Mutating a helical minibinder against an archaeal BFN domain-containing protein

The starting design was an 82-residue minibinder that laid its first and third helices against a BFN domain-containing protein from Archaea.

Target sequence: MLVAEVYGLFGVKTAFGVTPVVVLRTEDGRVLPIYIGHAEAFSIYSALRGFVPPRPMTHDLLIDIIGKLNARIEKVIIDDLIDNTFYARLILSQNDKTIEIDARPSDSIAIAVRTSCPIYVEEDVMDEAGEDEIPQEFVDFSESFG

Starting binder sequence: DEELEKAKEEVKDKAYDYWYKLADALEAEDYSEETLDKLEKELDKLKKEVDEVEKKDEDFSDFSKKIKELNEFLFNMLKSLQ

Folding the sequences together gives this model.
């Protein structure tokens, strides 16, 4: 299991418009591109910019609910790649119990950016989909529209 | 200055309200010309109001830059989905 950080959010031009991509960087210097939807990109980008609205939206609401139940978000694991679909687990602790929640990588990353919890990627996921550098067609998300 | 602090709070509230409107449009997948025209006019108005407060308080500059850039970018993202 490799430690990862959110390297950045990018856009990729396609025949259907600009597709958002979140890029993780593992401790060994490789990158993992994960394609996400525009709504998830909106959420992640807003959080990366430090924008915390007073009324919680979905990911903020989830974090608030977890906290109100006296649980902690411990970590995110990008743990599988099946038929070009990435899978993640959100790991919580509550009263000394470990709780594992199957989640989309996009939602898990949105939570991790907000909580600063550790992100991990399984080595076999990096072996299958990891890259040595960010593809040149990836444009910083902040510059992808307009 | 109580008048300045009130103006800063009003602009912050409006910036958050605008962000919610962008989020609502994105969730509804409403990229109609009517919706985008309204959102663009509101963005222009918000930017002017933020700039007026920034002129009166240089320390407001970090918030001003952050909120204008974010809301402008997110509006442009919505427009690209039209």
């Amino acid at each position: 299991m490799l430690v990862a950080e959110v390297y950045g959010l990018f856009g990729v031009k396609t025949a259907f418009g600009v597709t958002p991509v979140v890029v993780l960087r593992t401790e060994d210097g490789r990158v993992l591109p994960i394609y996400i939807g525009h709504a998830e990109a909106f959420s992640i980008y807003s959080a990366l910019r430090g924008f915390v609205p007073p009324r919680p939206m979905t990911h903020d609401l989830l974090i608030d609910i977890i906290g109100k139940l006296n649980a902690r978000i411990e970590k995110v694991i990008i743990d599988d790649l099946i038929d070009n679909t990435f899978y993640a687990r959100l790991i919580l602790s509550q009263n000394d119990k470990t709780i594992e929640i199957d989640a989309r990588p996009s939602d898990s990353i949105a939570i991790a950016v907000r909580t600063s919890c550790p992100i991990y990627v399984e080595e076999d996921v990096m072996d299958e989909a990891g890259e040595d550098e960010i593809p040149q067609e990836f444009v910083d998300f902040s510059e992808s529209f307009g | 200055d109580e008048e300045l602090e009130k103006a800063k709070e009003e602009v912050k509230d409006k910036a958050y309200d605008y962000w919610y409107k962008l989020a609502d449009a994105l969730e509804a997948e409403d990229y109609s010309e009517e919706t985008l025209d309204k959102l663009e006019k509101e963005l222009d108005k918000l930017k002017k109001e933020v700039d007026e407060v920034e002129k009166k308080d240089e320390d407001f500059s970090d918030f001003s830059k952050k909120i204008k850039e974010l809301n402008e970018f997110l509006f442009n993202m919505l427009k690209s989905l039209q």

On helix 1, the binder's Y16, W19 and Y20 met a target loop running from F51 to M57, while L22, A23 and L26 gathered around the target's F42. Helix 3 stretched from a salt bridge with target R49 to contacts with target H38, F141 and F145. All structures and binding outcomes here came from computation, and none was measured. Each mutant was built on, and compared with, the best design up to that point, called the reference.

1. With I67M+M77Q+L81A, predicted affinity was much lower. In the reference, I67 had touched target F51, L81 had touched target H38, and M77 had nestled among the target's H38, F42, F141 and F145. The mutant could not be placed reliably, so it was only an inference that a polar glutamine and a small alanine served these rings poorly.

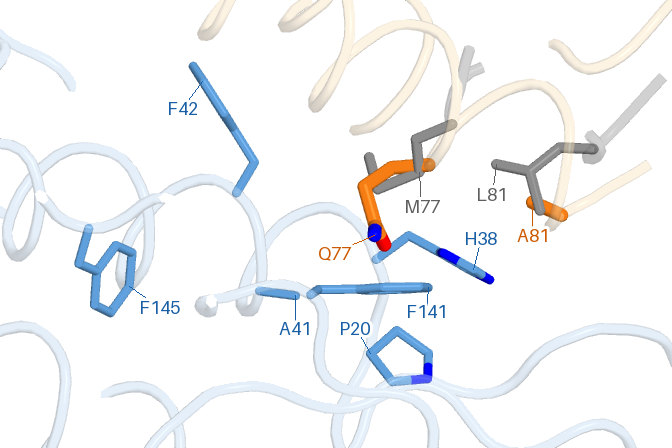
M77Q+L81A is shown near target H38, F42, F141 and F145, with old side chains gray, new ones orange and target residues blue. Here and below, any dashes link polar atoms that lie close in one sampled model; the description keeps to bonds found in a majority of the models.

2. A23F+F73Y was predicted to be deleterious. A23 had sat against target F42, and F73 against target Y45, F141, S142 and F145. No dependable complex emerged. A bulky ring replacing alanine, or an added hydroxyl, may have crowded the interface.

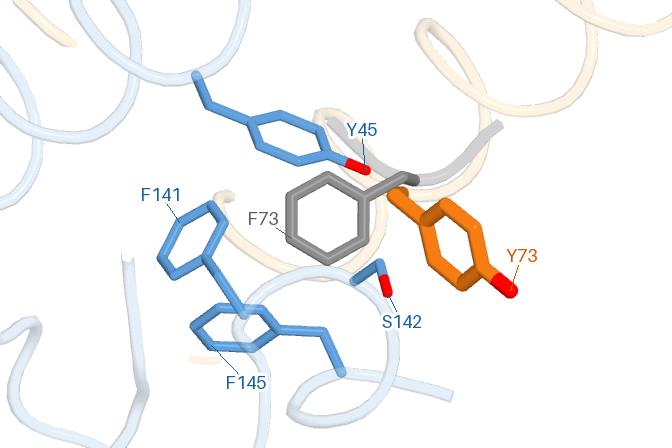
F73Y is shown with target Y45, F141, S142 and F145.

3. L26G+M77N was expected to be a much weaker binder. L26 had covered target H38, A39 and F42, next to the aromatic patch occupied by M77. The new arrangement was uncertain, but both mutations removed hydrophobic surface, and both introduced residues that tend to destabilize helices.

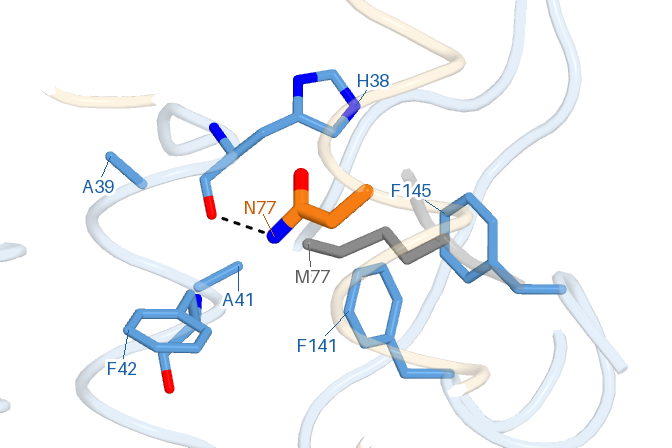
M77N appears beside target H38, F42, F141 and F145.

4. For E69D, predicted affinity was higher, and this mutant became the reference. The glutamate had formed a salt bridge with target R49, which the shorter aspartate scarcely reached. The binder's Y16 also lost contact with target P53, and L70 with target R49. These losses did not explain the improvement.

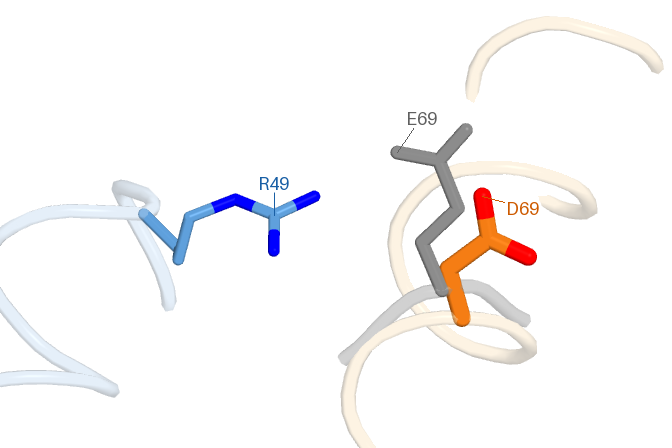
E69D is drawn with target R49.

5. A25V+L26I+L74N lowered predicted affinity. Isoleucine at 26 kept target A39 and F42 but lost H38, and the binder's M77 and S80 parted from target F145, despite some gains elsewhere. N74 still met target F42, though a polar amide probably suited that ring less than leucine had. Position 25 stayed off the interface.

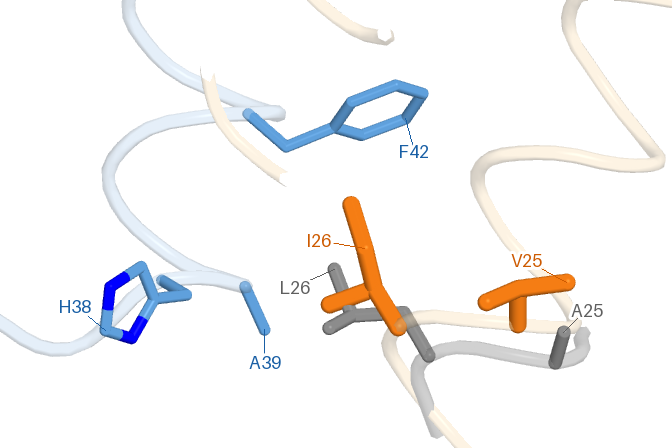
A25V+L26I is shown with target H38, A39 and F42.

6. Y16I+M77W was predicted to be roughly neutral and was not kept. Isoleucine preserved the tyrosine's contacts with target F51 and P54. Tryptophan retained the methionine's partners, reached target A41 and hydrogen-bonded to target H38. The patch apparently had room for a large ring, although a gain from one mutation could have masked a loss from the other.

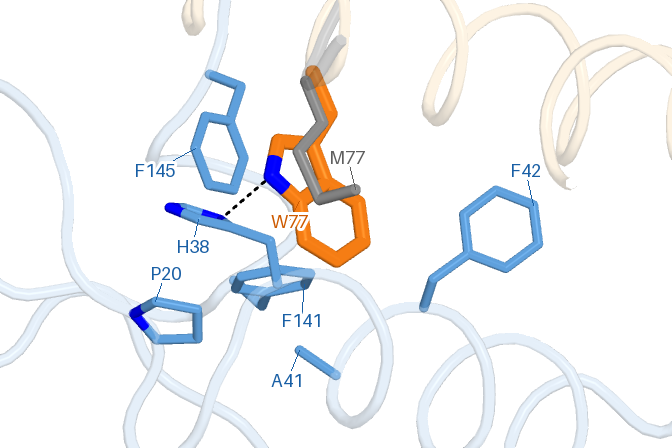
M77W is drawn among target H38, A41, F42, F141 and F145.

7. Predicted affinity fell sharply with Y16F+A23G+D69Y. Previously, Y16 had rested on target F51 and P54, A23 had met target F42, and D69 had grazed target R49. Without a trustworthy model of the complex, the missing hydroxyl, the flexible glycine within a helix and the loss of an acid near arginine all remained possible causes.

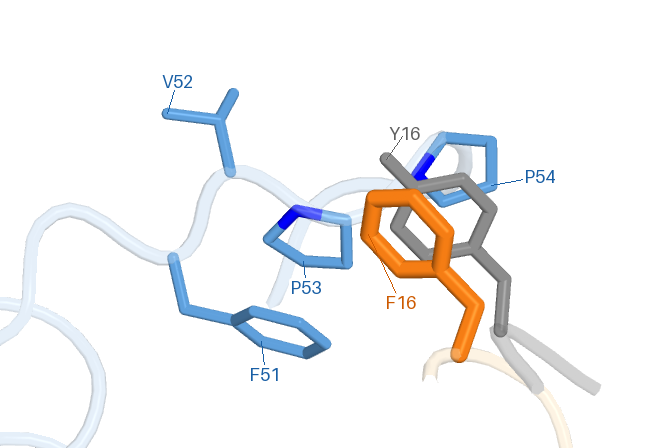
Y16F appears with target F51, V52, P53 and P54.

8. W19Y+K66E was expected to be a stronger binder, and both mutations were carried forward. Tyrosine gave up target P53 but kept the tryptophan's contacts with F42, F51 and M57 and its hydrogen bond to S46. Position 66 only skirted target R49, yet replacing a positive charge with a negative one there may have eased repulsion. Neither mutation was tested alone.

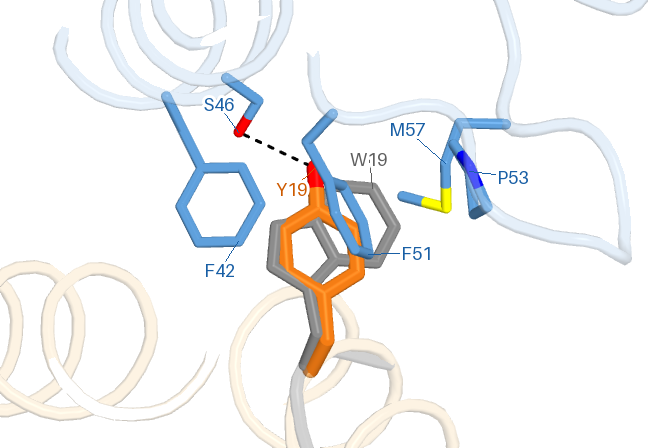
W19Y is shown with target F42, S46, F51, P53 and M57.

9. Y20E+L81F was predicted to be strongly deleterious. Y20 had lain across target P53, R55 and M57 and hydrogen-bonded to the R55 backbone. Glutamate exchanged all of this for a salt bridge with R55. F81 added target P20 and F141, while nearby M77 lost target H38 and F145. The salt bridge was plausibly poor compensation for a fitted ring, though the changes along helix 3 may also have mattered.

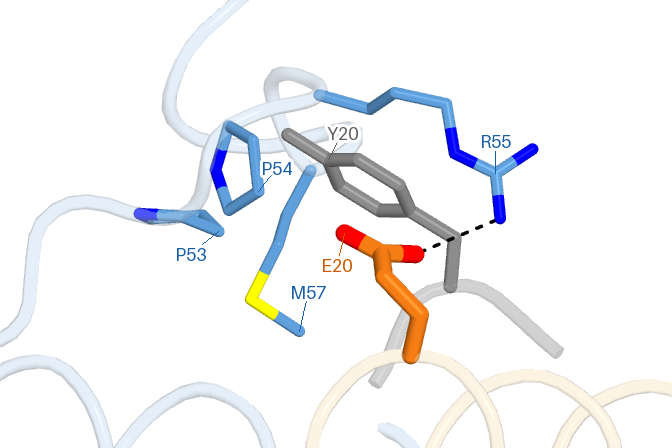
Y20E is drawn beside target P53, P54, R55 and M57.

10. Y19W+A25V+L70I gave much lower predicted affinity. The restored tryptophan regained target P53, I70 added target S46 and R49 to the leucine's Y45 and F51, and V25 made no lasting contact. The added contacts did not account for the result. One possibility was that valine and isoleucine, both branched close to the backbone, strained their helices.

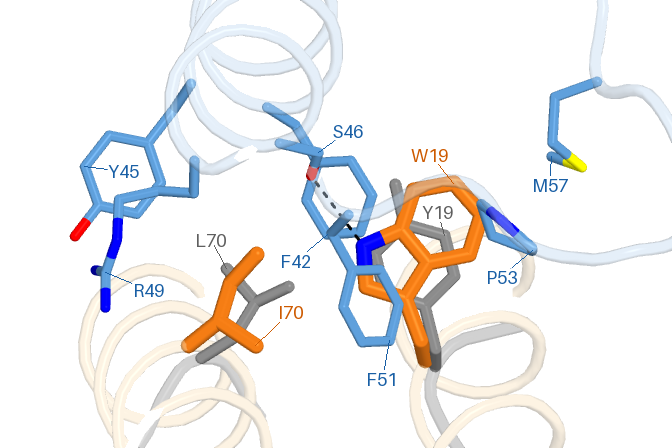
Y19W+L70I appears with target F42, Y45, S46, R49, F51, P53 and M57.

11. L81E alone was expected to make a weaker binder. Leucine had leaned on target H38, and glutamate kept that contact while adding a hydrogen bond to it. The bond may not have repaid the cost of drawing a charged group partly out of water.

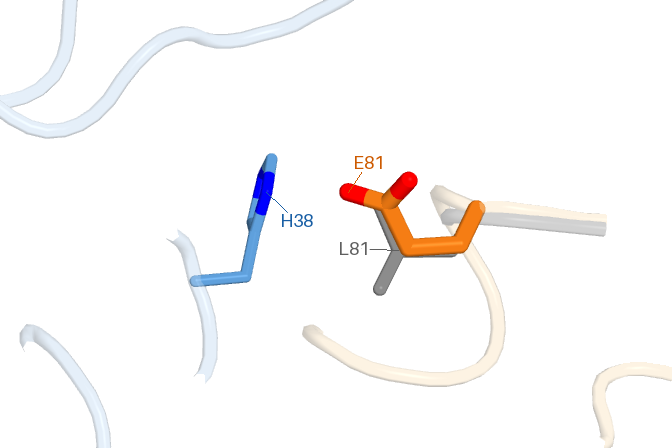
L81E is shown next to target H38.

12. With K12E+S61D, predicted affinity was lower. Neither position 12, in helix 1, nor position 61, in a loop, consistently touched the target before or after. The contacts therefore offered no explanation, although the binder did become more negatively charged.

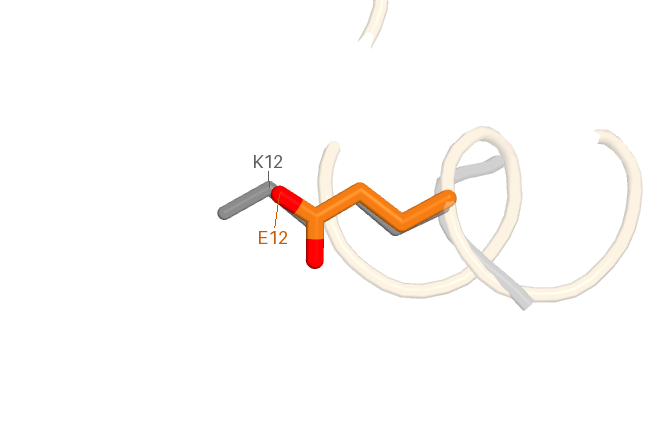
K12E is shown with no target residue close enough to draw.

13. S61D+F63E+N71Y was predicted to be beneficial and became the reference. None of these positions engaged the target steadily in either design, but the binder shifted. D69 formed a salt bridge with target R49 and touched F51, and Y16 regained target P53, while Y16, Y19 and I67 all left target F51. The benefit seemed indirect, perhaps arising from this repositioning, and could not be assigned to any one mutation.

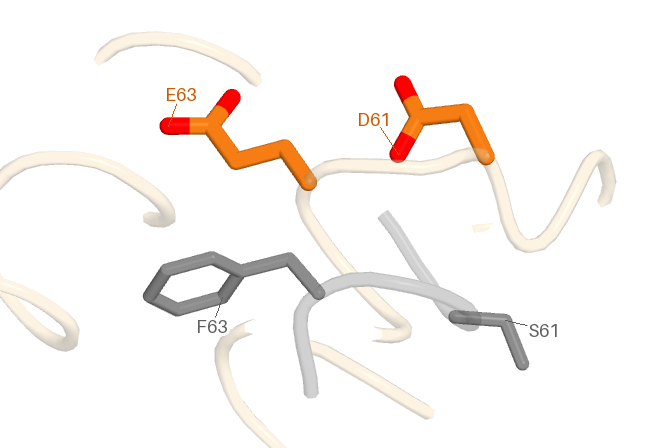
S61D+F63E is shown with the old binder laid onto the new pose and no target residue near enough to draw.

14. Predicted affinity was far lower for L26A+E27D+L74V. Alanine at 26 kept target H38 but lost A39 and F42, and position 74 lost its marginal contact with F42. Where E27 had brushed target A39, D27 hydrogen-bonded to H38. The binder moved, bringing K12 and D13 onto target P54 but breaking the hydrogen bond between Y19 and target S46. The new contacts apparently could not replace those lost.

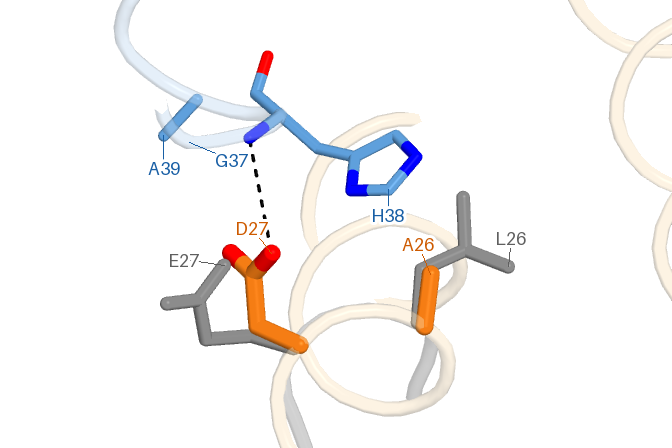
L26A+E27D appears with target G37, H38 and A39, with the old binder superimposed on the new pose.

15. Y19I+L74I was expected to bind much more weakly. Y19 had spanned target F42, S46, P53 and M57, whereas isoleucine reached only F42 and had no hydroxyl to offer S46. I74 lost only a faint contact with target F42, so position 19 seemed the likelier cause, though it was not isolated.

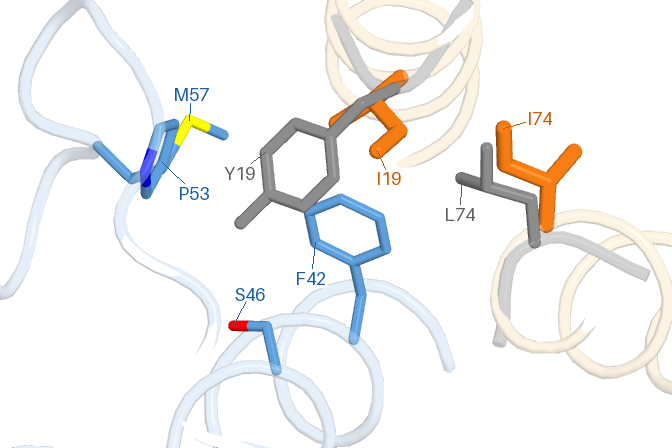
Y19I+L74I is drawn with target F42, S46, P53 and M57.

16. F73Y on its own was predicted to be highly deleterious. The ring kept target F42, Y45, S46 and F51, and its new hydroxyl hydrogen-bonded to the F42 backbone, while the binder's M77 lost target Y45. Burying a polar group in this aromatic site may have cost more than the bond returned, although the contacts changed little for so large an effect.

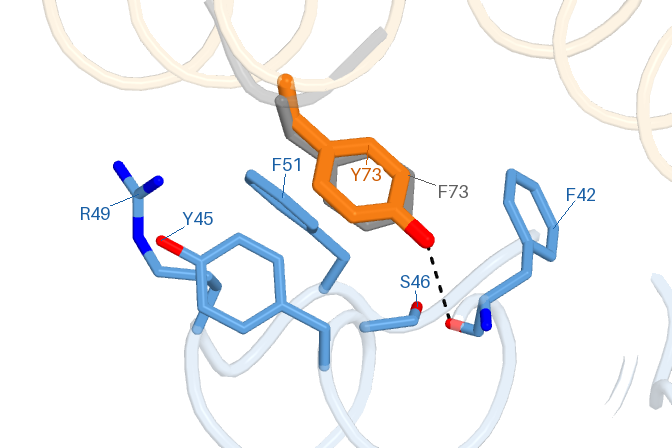
F73Y is shown among target F42, Y45, S46, R49 and F51.

The best design overall was mutant 13, which carried W19Y+S61D+F63E+K66E+E69D+N71Y. Its predicted affinity was much higher than that of the starting design, and its interface was modelled with confidence.

Final binder sequence: DEELEKAKEEVKDKAYDYYYKLADALEAEDYSEETLDKLEKELDKLKKEVDEVEKKDEDFDDESKEIKDLYEFLFNMLKSLQ

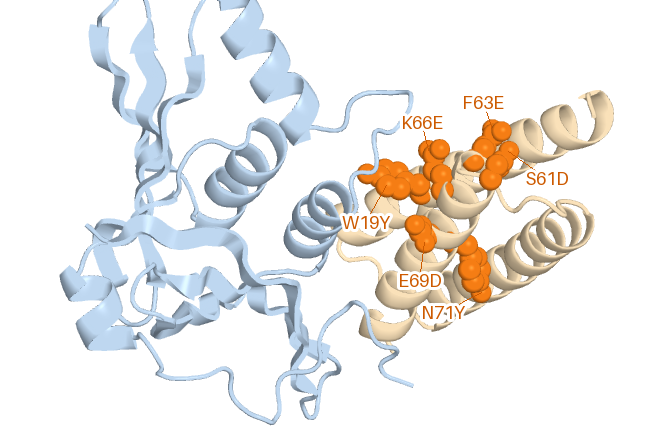
The whole final complex is shown with the target pale blue, the binder pale orange and side chains that differ from the start as orange spheres.

Taken together, the predictions favored a largely hydrophobic binder face built around target F42. On helix 1, they favored an aromatic residue at 19 able to hydrogen-bond to target S46, and a tyrosine at 20 lying along target P53, R55 and M57. Beside these, L22, a small A23 and L26 covered target F42, although the evidence on this helix came from combined mutations, and L22 was never varied.

On helix 3, the predictions favored phenylalanine over tyrosine at 73, aspartate over glutamate at 69 near target R49, and leucine over glutamate at 81 against target H38, each supported by a single mutation. Position 77 appeared to need a large hydrophobic side chain, such as methionine or tryptophan. The changes to avoid were those that stripped down the hydrophobic contacts or made them polar, which generally came with lower predicted affinity even when a new hydrogen bond or salt bridge formed.